Redesigning a nanobody against a bacterial response regulator

The target was a response regulator from Alphaproteobacteria.

Target sequence: MTDKPSLEGMRVLVVEDEMMVSMLIEDMLADLGCTVVGPASRLDEAIALAKEADLDCAVLDVNLGGQPIFPLADLLRERGAPFAFATGYGDAGLREVDRGSPVLQKPFREGDLARVLGELRAAAA

Starting nanobody, numbered sequentially along the chain: QVQLQESGGGLVQAGGSLRLSCAASGSISGVIYMTWYRQAPGKQREWVATMFPSGNKYYASSVEGRFTLSRDNAKNTVYLQMNSLKPEDTAVYYCNLHDIDGYYWGQGTQVTVSS

Backbone model:
Amino acid sequence: MTDKPSLEGMRVLVVEDEMMVSMLIEDMLADLGCTVVGPASRLDEAIALAKEADLDCAVLDVNLGGQPIFPLADLLRERGAPFAFATGYGDAGLREVDRGSPVLQKPFREGDLARVLGELRAAAA
Amino acid sequence: QVQLQESGGGLVQAGGSLRLSCAASGSISGVIYMTWYRQAPGKQREWVATMFPSGNKYYASSVEGRFTLSRDNAKNTVYLQMNSLKPEDTAVYYCNLHDIDGYYWGQGTQVTVSS
């Protein structure tokens, strides 16, 4: 039985407005050997990072401080950058066009994040 | 079904030390994080420090270098060692547990630092 490939060095854009959740994701990414791009707590910040920064994938909170995440999802899809949604109970539903992206149901564990990141890396390859 | 009990607060002179405890009991399903907040009269609740299951610890800039988190897993207890206390640290300190099953809060413990 071989070990799965490492997520080491994977550059992950994190878009999340709640400080505790953002810190949690950053802590998990650090344990997985990933590099955090951002984090961004506002949509306009996140869009700027998505245009300017080198990134391999993104983890997007569906409801960013009352703003829909969808303009960023559209930008990332247009440039071919894979992404996953992080959703909480009571969040608005995803659009049909977004149903192909992985979803992390909050709260999630490091193992869940690692699995999703592995899927995103494979999609980028 | 988690109960949190803070203890260790009290009155101390500036420059002194206190150790706060947050003991968790009940059905803990899977800890996501434990956090200390504080709230001074008439002010908004302020984040102080967080410990993740990894053991990694994060501190607000106002307390970094003076406050230290630790835990005793056998007792399901997290500690906040507060050194070099300042009058500005005066507040009710609250423990918060984010478990996979929900969010839980303690009742708070008063810390008063006299000048």
């Amino acid at each position: 039985m071989t070990d799965k490939p490492s997520l080491e060095g994977m550059r992950v854009l994190v878009v999340e407005d709640e400080m505790m959740v953002s810190m949690l994701i950053e802590d998990m990414l650090a344990d997985l050997g990933c590099t955090v791009v951002g984090p961004a707590s506002r949509l306009d910040e996140a869009i700027a990072l998505a245009k300017e920064a080198d990134l391999d994938c993104a983890v997007l909170d569906v409801n960013l401080g009352g703003q829909p995440i969808f303009p960023l999802a559209d930008l990332l899809r247009e440039r071919g950058a894979p992404f996953a949604f992080a959703t909480g109970y009571g969040d608005a539903g995803l659009r049909e066009v977004d149903r192909g992206s992985p979803v992390l149901q909050k709260p999630f564990r490091e193992g869940d994040l690692a699995r999703v990141l592995g899927e995103l890396r494979a999609a980028a390859a | 079904q988690v109960q949190l009990q803070e203890s260790g607060g009290g009155l101390v002179q500036a420059g002194g030390s206190l150790r706060l405890s947050c003991a968790a009991s009940g059905s803990i399903s899977g800890v996501i994080y434990m956090t200390w907040y504080r709230q001074a009269p008439g002010k908004q609740r302020e984040w102080v420090a967080t410990m993740f299951p990894s053991g990694n610890k994060y501190y607000a800039s106002s307390v970094e270098g003076r406050f230290t988190l630790s835990r005793d897993n056998a007792k399901n207890t997290v500690y906040l060692q507060m050194n070099s206390l300042k009058p500005e640290d005066t507040a009710v300190y609250y423990c918060n547990l984010h478990d996979i099953d929900g969010y839980y809060w303690g009742q708070g413990t008063q810390v008063t630092v006299s000048s």

All structures and binding effects here came from computation rather than measurement.

The first trial changed P to S at position 53, in the binder's CDR2 loop, where the proline had no steady contact with the target. The change lowered predicted affinity, so the starting design remained the current lead. The variant could not be placed on the target with confidence. Proline restricts the backbone, so it may have been holding the loop in shape.

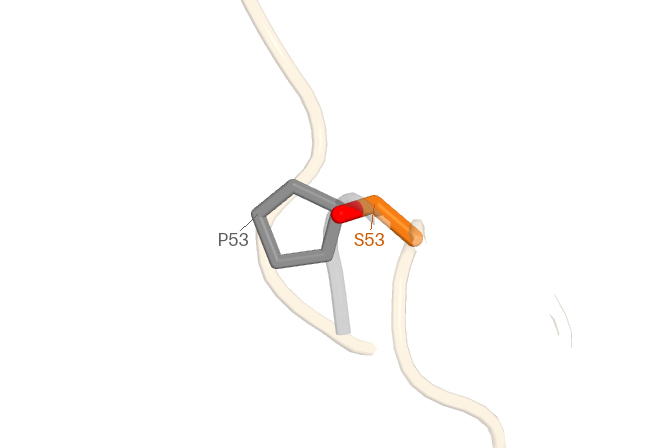
P to S at position 53, with the old side chain gray and the new one orange; target residues, blue in other close-ups, are too distant to be drawn. Here and below, any dashes link polar atoms that lie close in one sampled model; the text follows the consensus of the predictions, so the two can differ.

Trial 2 changed I to D at position 100 in CDR3, where the isoleucine rested against the target's P107. This mutant was predicted to bind more tightly than the current lead and took its place. D100 formed a salt bridge with the target's R109, and the backbone of the binder's G30 gained a hydrogen bond to the same arginine. Pairing with that positive charge was probably worth more than the lost hydrophobic contact.

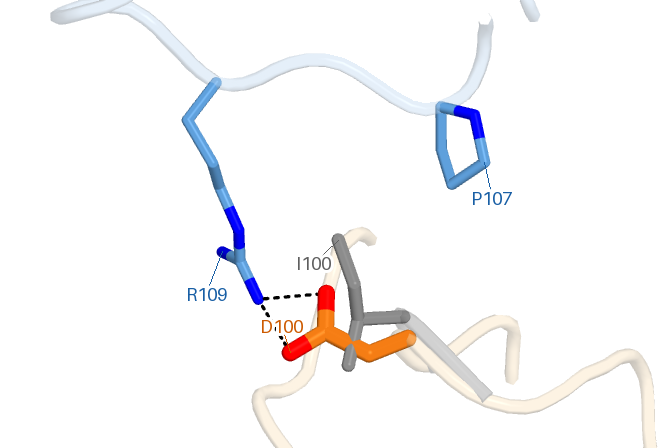
I to D at position 100, with the target's P107 and R109.

Trial 3 repeated P to S at position 53, now alongside D100. The proline still had no lasting target contact. With serine, the binder was expected to bind less readily, and the change was dropped. S53 found no steady partner either, and the hydrogen bond from the binder's G30 to the target's R109 disappeared, suggesting an indirect effect on the neighbouring CDR1 loop.

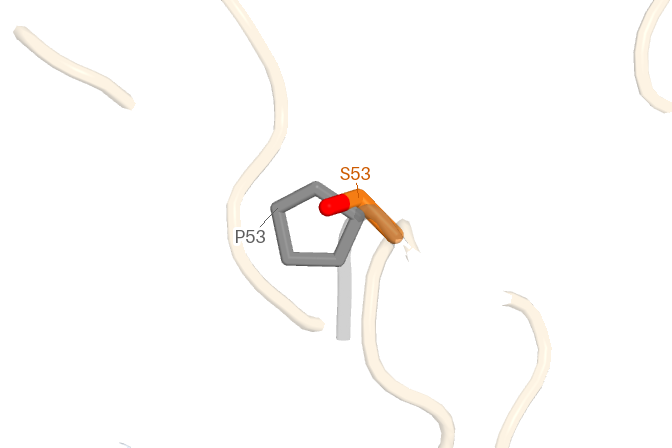
P to S at position 53, with no target residue near enough to show.

Trial 4 changed Y to E at position 58 in CDR2. The tyrosine lay against the target's helical residues M23 and D27 and hydrogen-bonded to D27. The change cut predicted affinity sharply and was discarded. No reliable binding pose emerged. Glutamate removed the aromatic ring and would have put a negative charge beside an aspartate, both plausible costs.

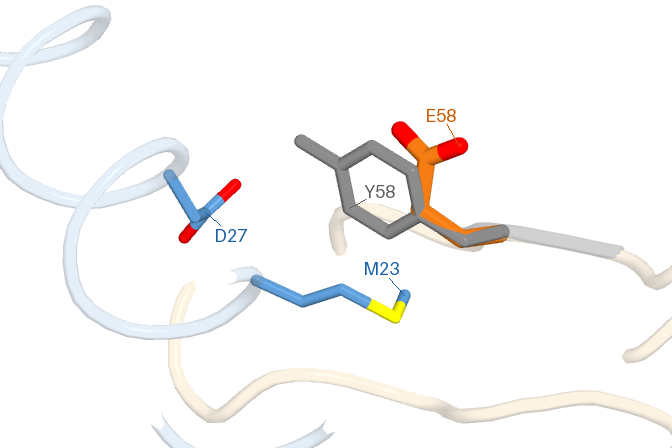
Y to E at position 58, laid onto the earlier design's pose, with the target's M23 and D27.

Trial 5 combined Y to S at position 33 in CDR1 with H to A at position 98 in CDR3. Y33 packed against the target's M20, while H98 only grazed its P107. The double mutant was predicted to bind far more weakly than the current lead and was not kept. Its position on the target was uncertain. Two smaller side chains may have left gaps, though their effects could not be separated.

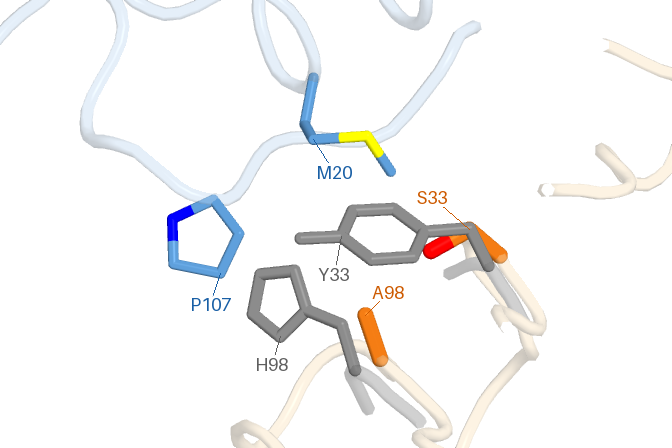
Y to S at position 33 and H to A at position 98, with the target's M20 and P107.

Trial 6 changed T to G at position 35 in CDR1, where the threonine just brushed the target's M20. With glycine, the binder was expected to bind more readily, and it became the current lead, carrying G35 and D100. G35 made no steady target contact, but the binder's framework residue W47 regained a contact with M20 seen in the starting design. Removing the threonine side chain may have let the tryptophan and methionine settle together.

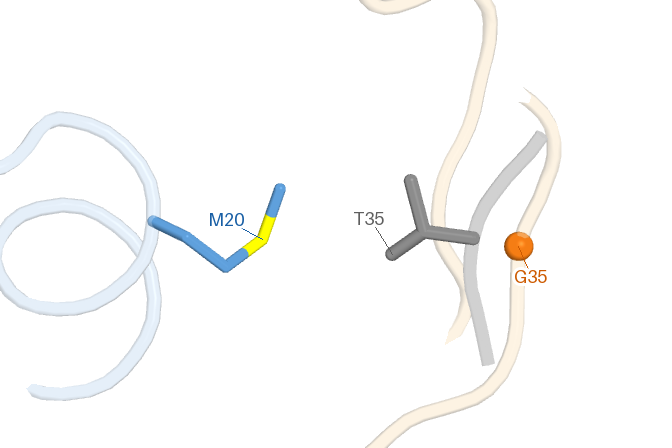
T to G at position 35, with the target's M20.

Trial 7 paired F to Y at position 52 in CDR2 with D to E at position 100. F52 lay across the target's M20, M23, L24 and D27, and D100 held the salt bridge to its R109. Together the changes greatly lowered predicted affinity, and both were dropped. The model gave no dependable pose. An added hydroxyl may have suited the largely hydrophobic patch poorly, or the longer acid may have misaligned the salt bridge.

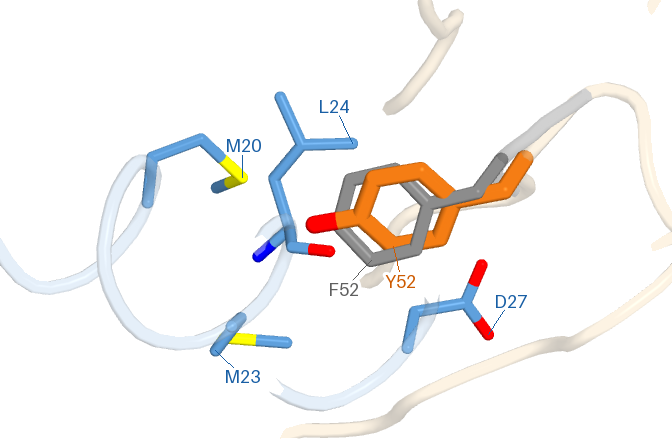
F to Y at position 52, laid onto the earlier design's pose, with the target's M20, M23, L24 and D27.

Trial 8 changed G to I at position 30 and F to V at position 52. The G30 backbone bonded to the target's R109, and F52 covered four residues on the target's helical face. This mutant was computed to bind much less tightly than the current lead, which stayed in place. It had no convincing fit to the target. Valine probably covered less of the helix, and isoleucine may have disfavoured a backbone shape that glycine allowed.

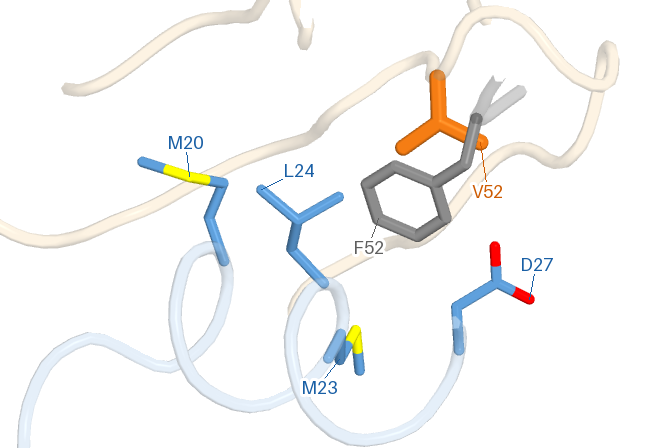
F to V at position 52, with the target's M20, M23, L24 and D27.

Trial 9 changed Y to D at position 103, a CDR3 site with no steady target contact. The binder was expected to bind about as before, and the current lead kept its tyrosine. The aspartate did not engage the target either, which likely explained why such different chemistry mattered so little.

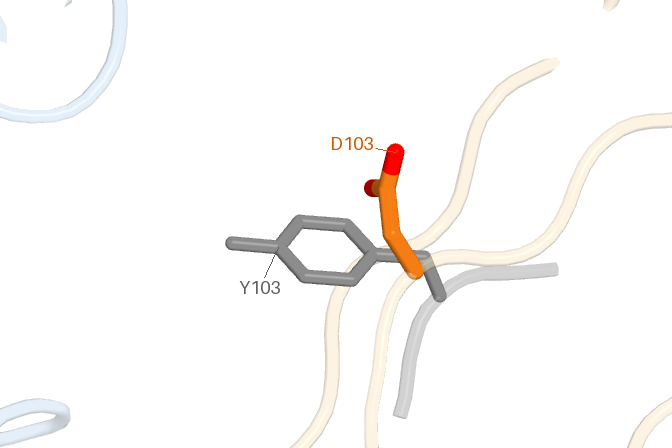
Y to D at position 103, with no target residue close enough to draw.

Trial 10 returned to P to S at position 53, this time with both G35 and D100 present. The proline again had no regular partner on the target. The change reduced predicted affinity by a wide margin and was set aside. S53 made only glancing contact with the target's R109, which did not explain the loss. A role for proline in shaping the loop would fit all three backgrounds.

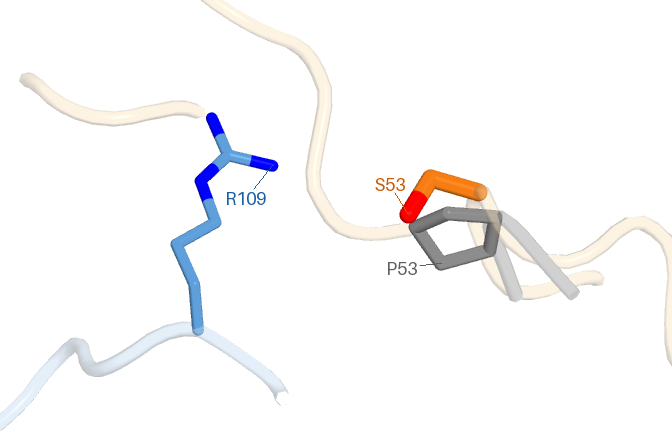
P to S at position 53, with the target's R109.

Trial 11 combined Y to A at position 33 with F to Y at position 52. Both original rings touched the target's M20, and F52 also reached its M23, L24 and D27. The mutant was predicted to bind far less strongly than the current lead and was not carried forward. Its contacts could not be assigned reliably. Losing one ring and making the other more polar may have spoiled the packing around M20, but either change could have dominated.

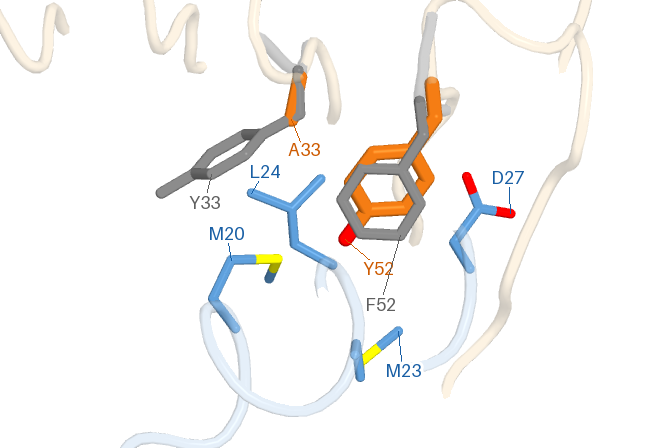
F to Y at position 52 and Y to A at position 33, laid onto the earlier design's pose, with the target's M20, M23, L24 and D27.

Trial 12 changed S to G at position 54 in CDR2, where the serine hydrogen-bonded to the target's D27. With glycine, the binder was expected to bind far less readily, so serine stayed. No trustworthy pose was found. Glycine has no hydroxyl to offer the aspartate, and it may also have loosened the loop.

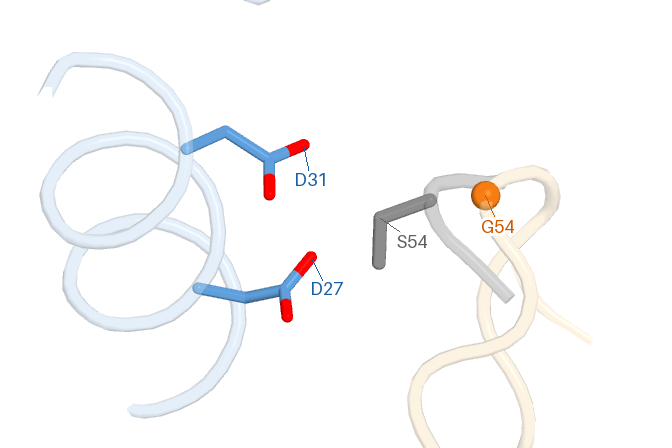
S to G at position 54, laid onto the earlier design's pose, with the target's D27 and D31.

Trial 13 changed Y to F at position 33, where the tyrosine leaned on the target's M20. This left predicted affinity about unchanged, and the current lead kept Y33. Phenylalanine packed against the same methionine, suggesting that the ring did the work here and the hydroxyl added little.

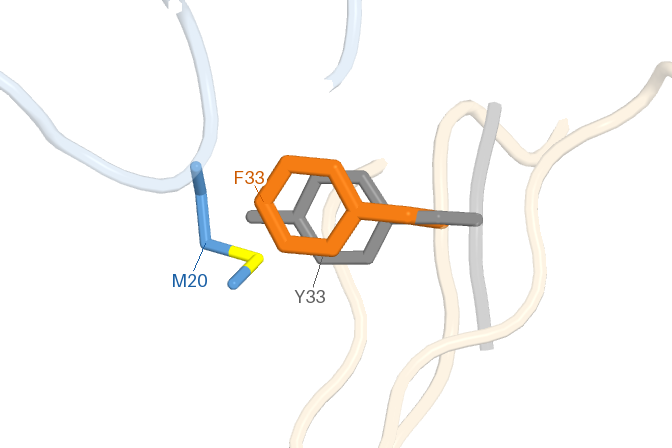
Y to F at position 33, with the target's M20.

Trial 14 changed Y to F at position 58, whose tyrosine touched the target's M23 and D27 and hydrogen-bonded to the latter. This mutant was predicted to bind far more weakly than the current lead and was discarded. It could not be positioned with confidence. Since only the hydroxyl had been removed, the bond to D27 was the likely loss, consistent with the result for glutamate, which is also poorly suited to donating that bond.

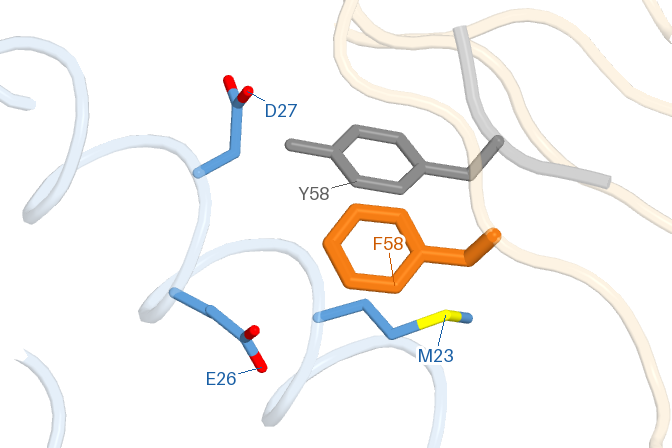
Y to F at position 58, with the target's M23, E26 and D27.

Trial 15 paired Y to S at position 33 with F to L at position 52, replacing two rings that met the target's M20, the second also spanning its M23, L24 and D27. With these changes the binder was expected to bind much less readily, and neither was kept. The arrangement of the complex was uncertain. Leucine is hydrophobic but may have fitted less well than a flat ring, and serine may have left M20 partly uncovered.

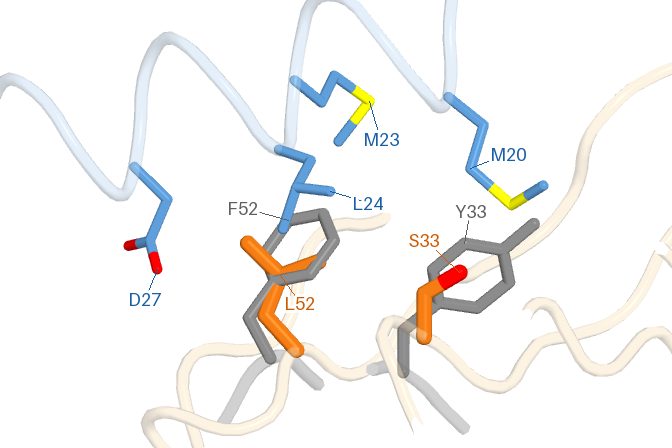
F to L at position 52 and Y to S at position 33, with the target's M20, M23, L24 and D27.

Trial 16 changed S to V at position 29 and Y to W at position 33, both in CDR1. S29 only skimmed the target's R109, and Y33 rested on its M20. The pair raised predicted affinity, and this variant became the current lead. V29 had no steady target contact, whereas W33 reached the target's V21 and L24 as well as M20. Broader hydrophobic packing by the larger ring was a plausible reason, but neither change was tested alone.

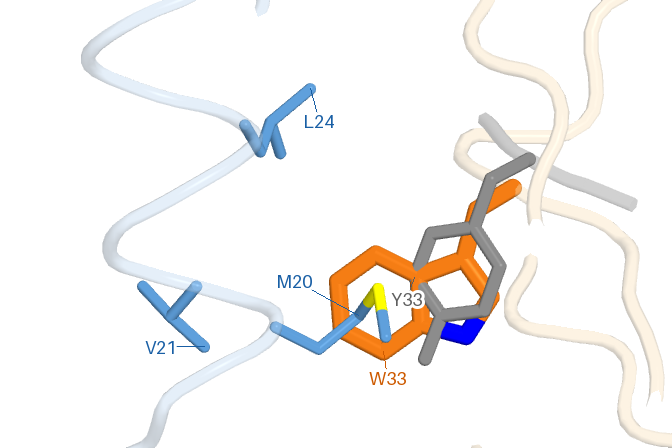
Y to W at position 33, with the target's M20, V21 and L24.

That design was the best overall. It carried S to V at position 29, Y to W at position 33, T to G at position 35 and I to D at position 100. It was predicted to bind far better than the starting nanobody, with a confidently modelled interface.

Final sequence: QVQLQESGGGLVQAGGSLRLSCAASGSIVGVIWMGWYRQAPGKQREWVATMFPSGNKYYASSVEGRFTLSRDNAKNTVYLQMNSLKPEDTAVYYCNLHDDDGYYWGQGTQVTVSS

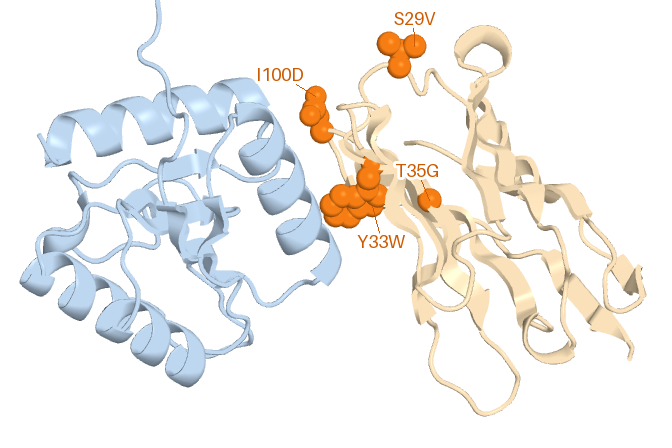
The whole final complex, with the target pale blue, the binder pale orange and the side chains that differ from the start as orange spheres.

Overall, the predictions favoured a binder that covered the target's hydrophobic M19, M20, V21, M23 and L24 with aromatic side chains. The binder's W33, W47 and F52 did this, helped by I32 and T50, with glycine preferred over threonine at position 35. The target's D27 called for hydrogen-bond donors, supplied by the binder's S54, N56 and Y58. The target's R109 was best met by an aspartate at binder position 100 and the backbone of G30, while the binder's I32 and H98 packed against the nearby target residue P107.

The predictions argued against removing the hydroxyls at binder positions 54 and 58, and against swapping P53 for serine, even though that proline had no steady target contact. Every variant that replaced F52 or put a small residue at position 33 also fared far worse, although each carried a second change. The safest reading was to keep phenylalanine at position 52 and an aromatic ring at position 33.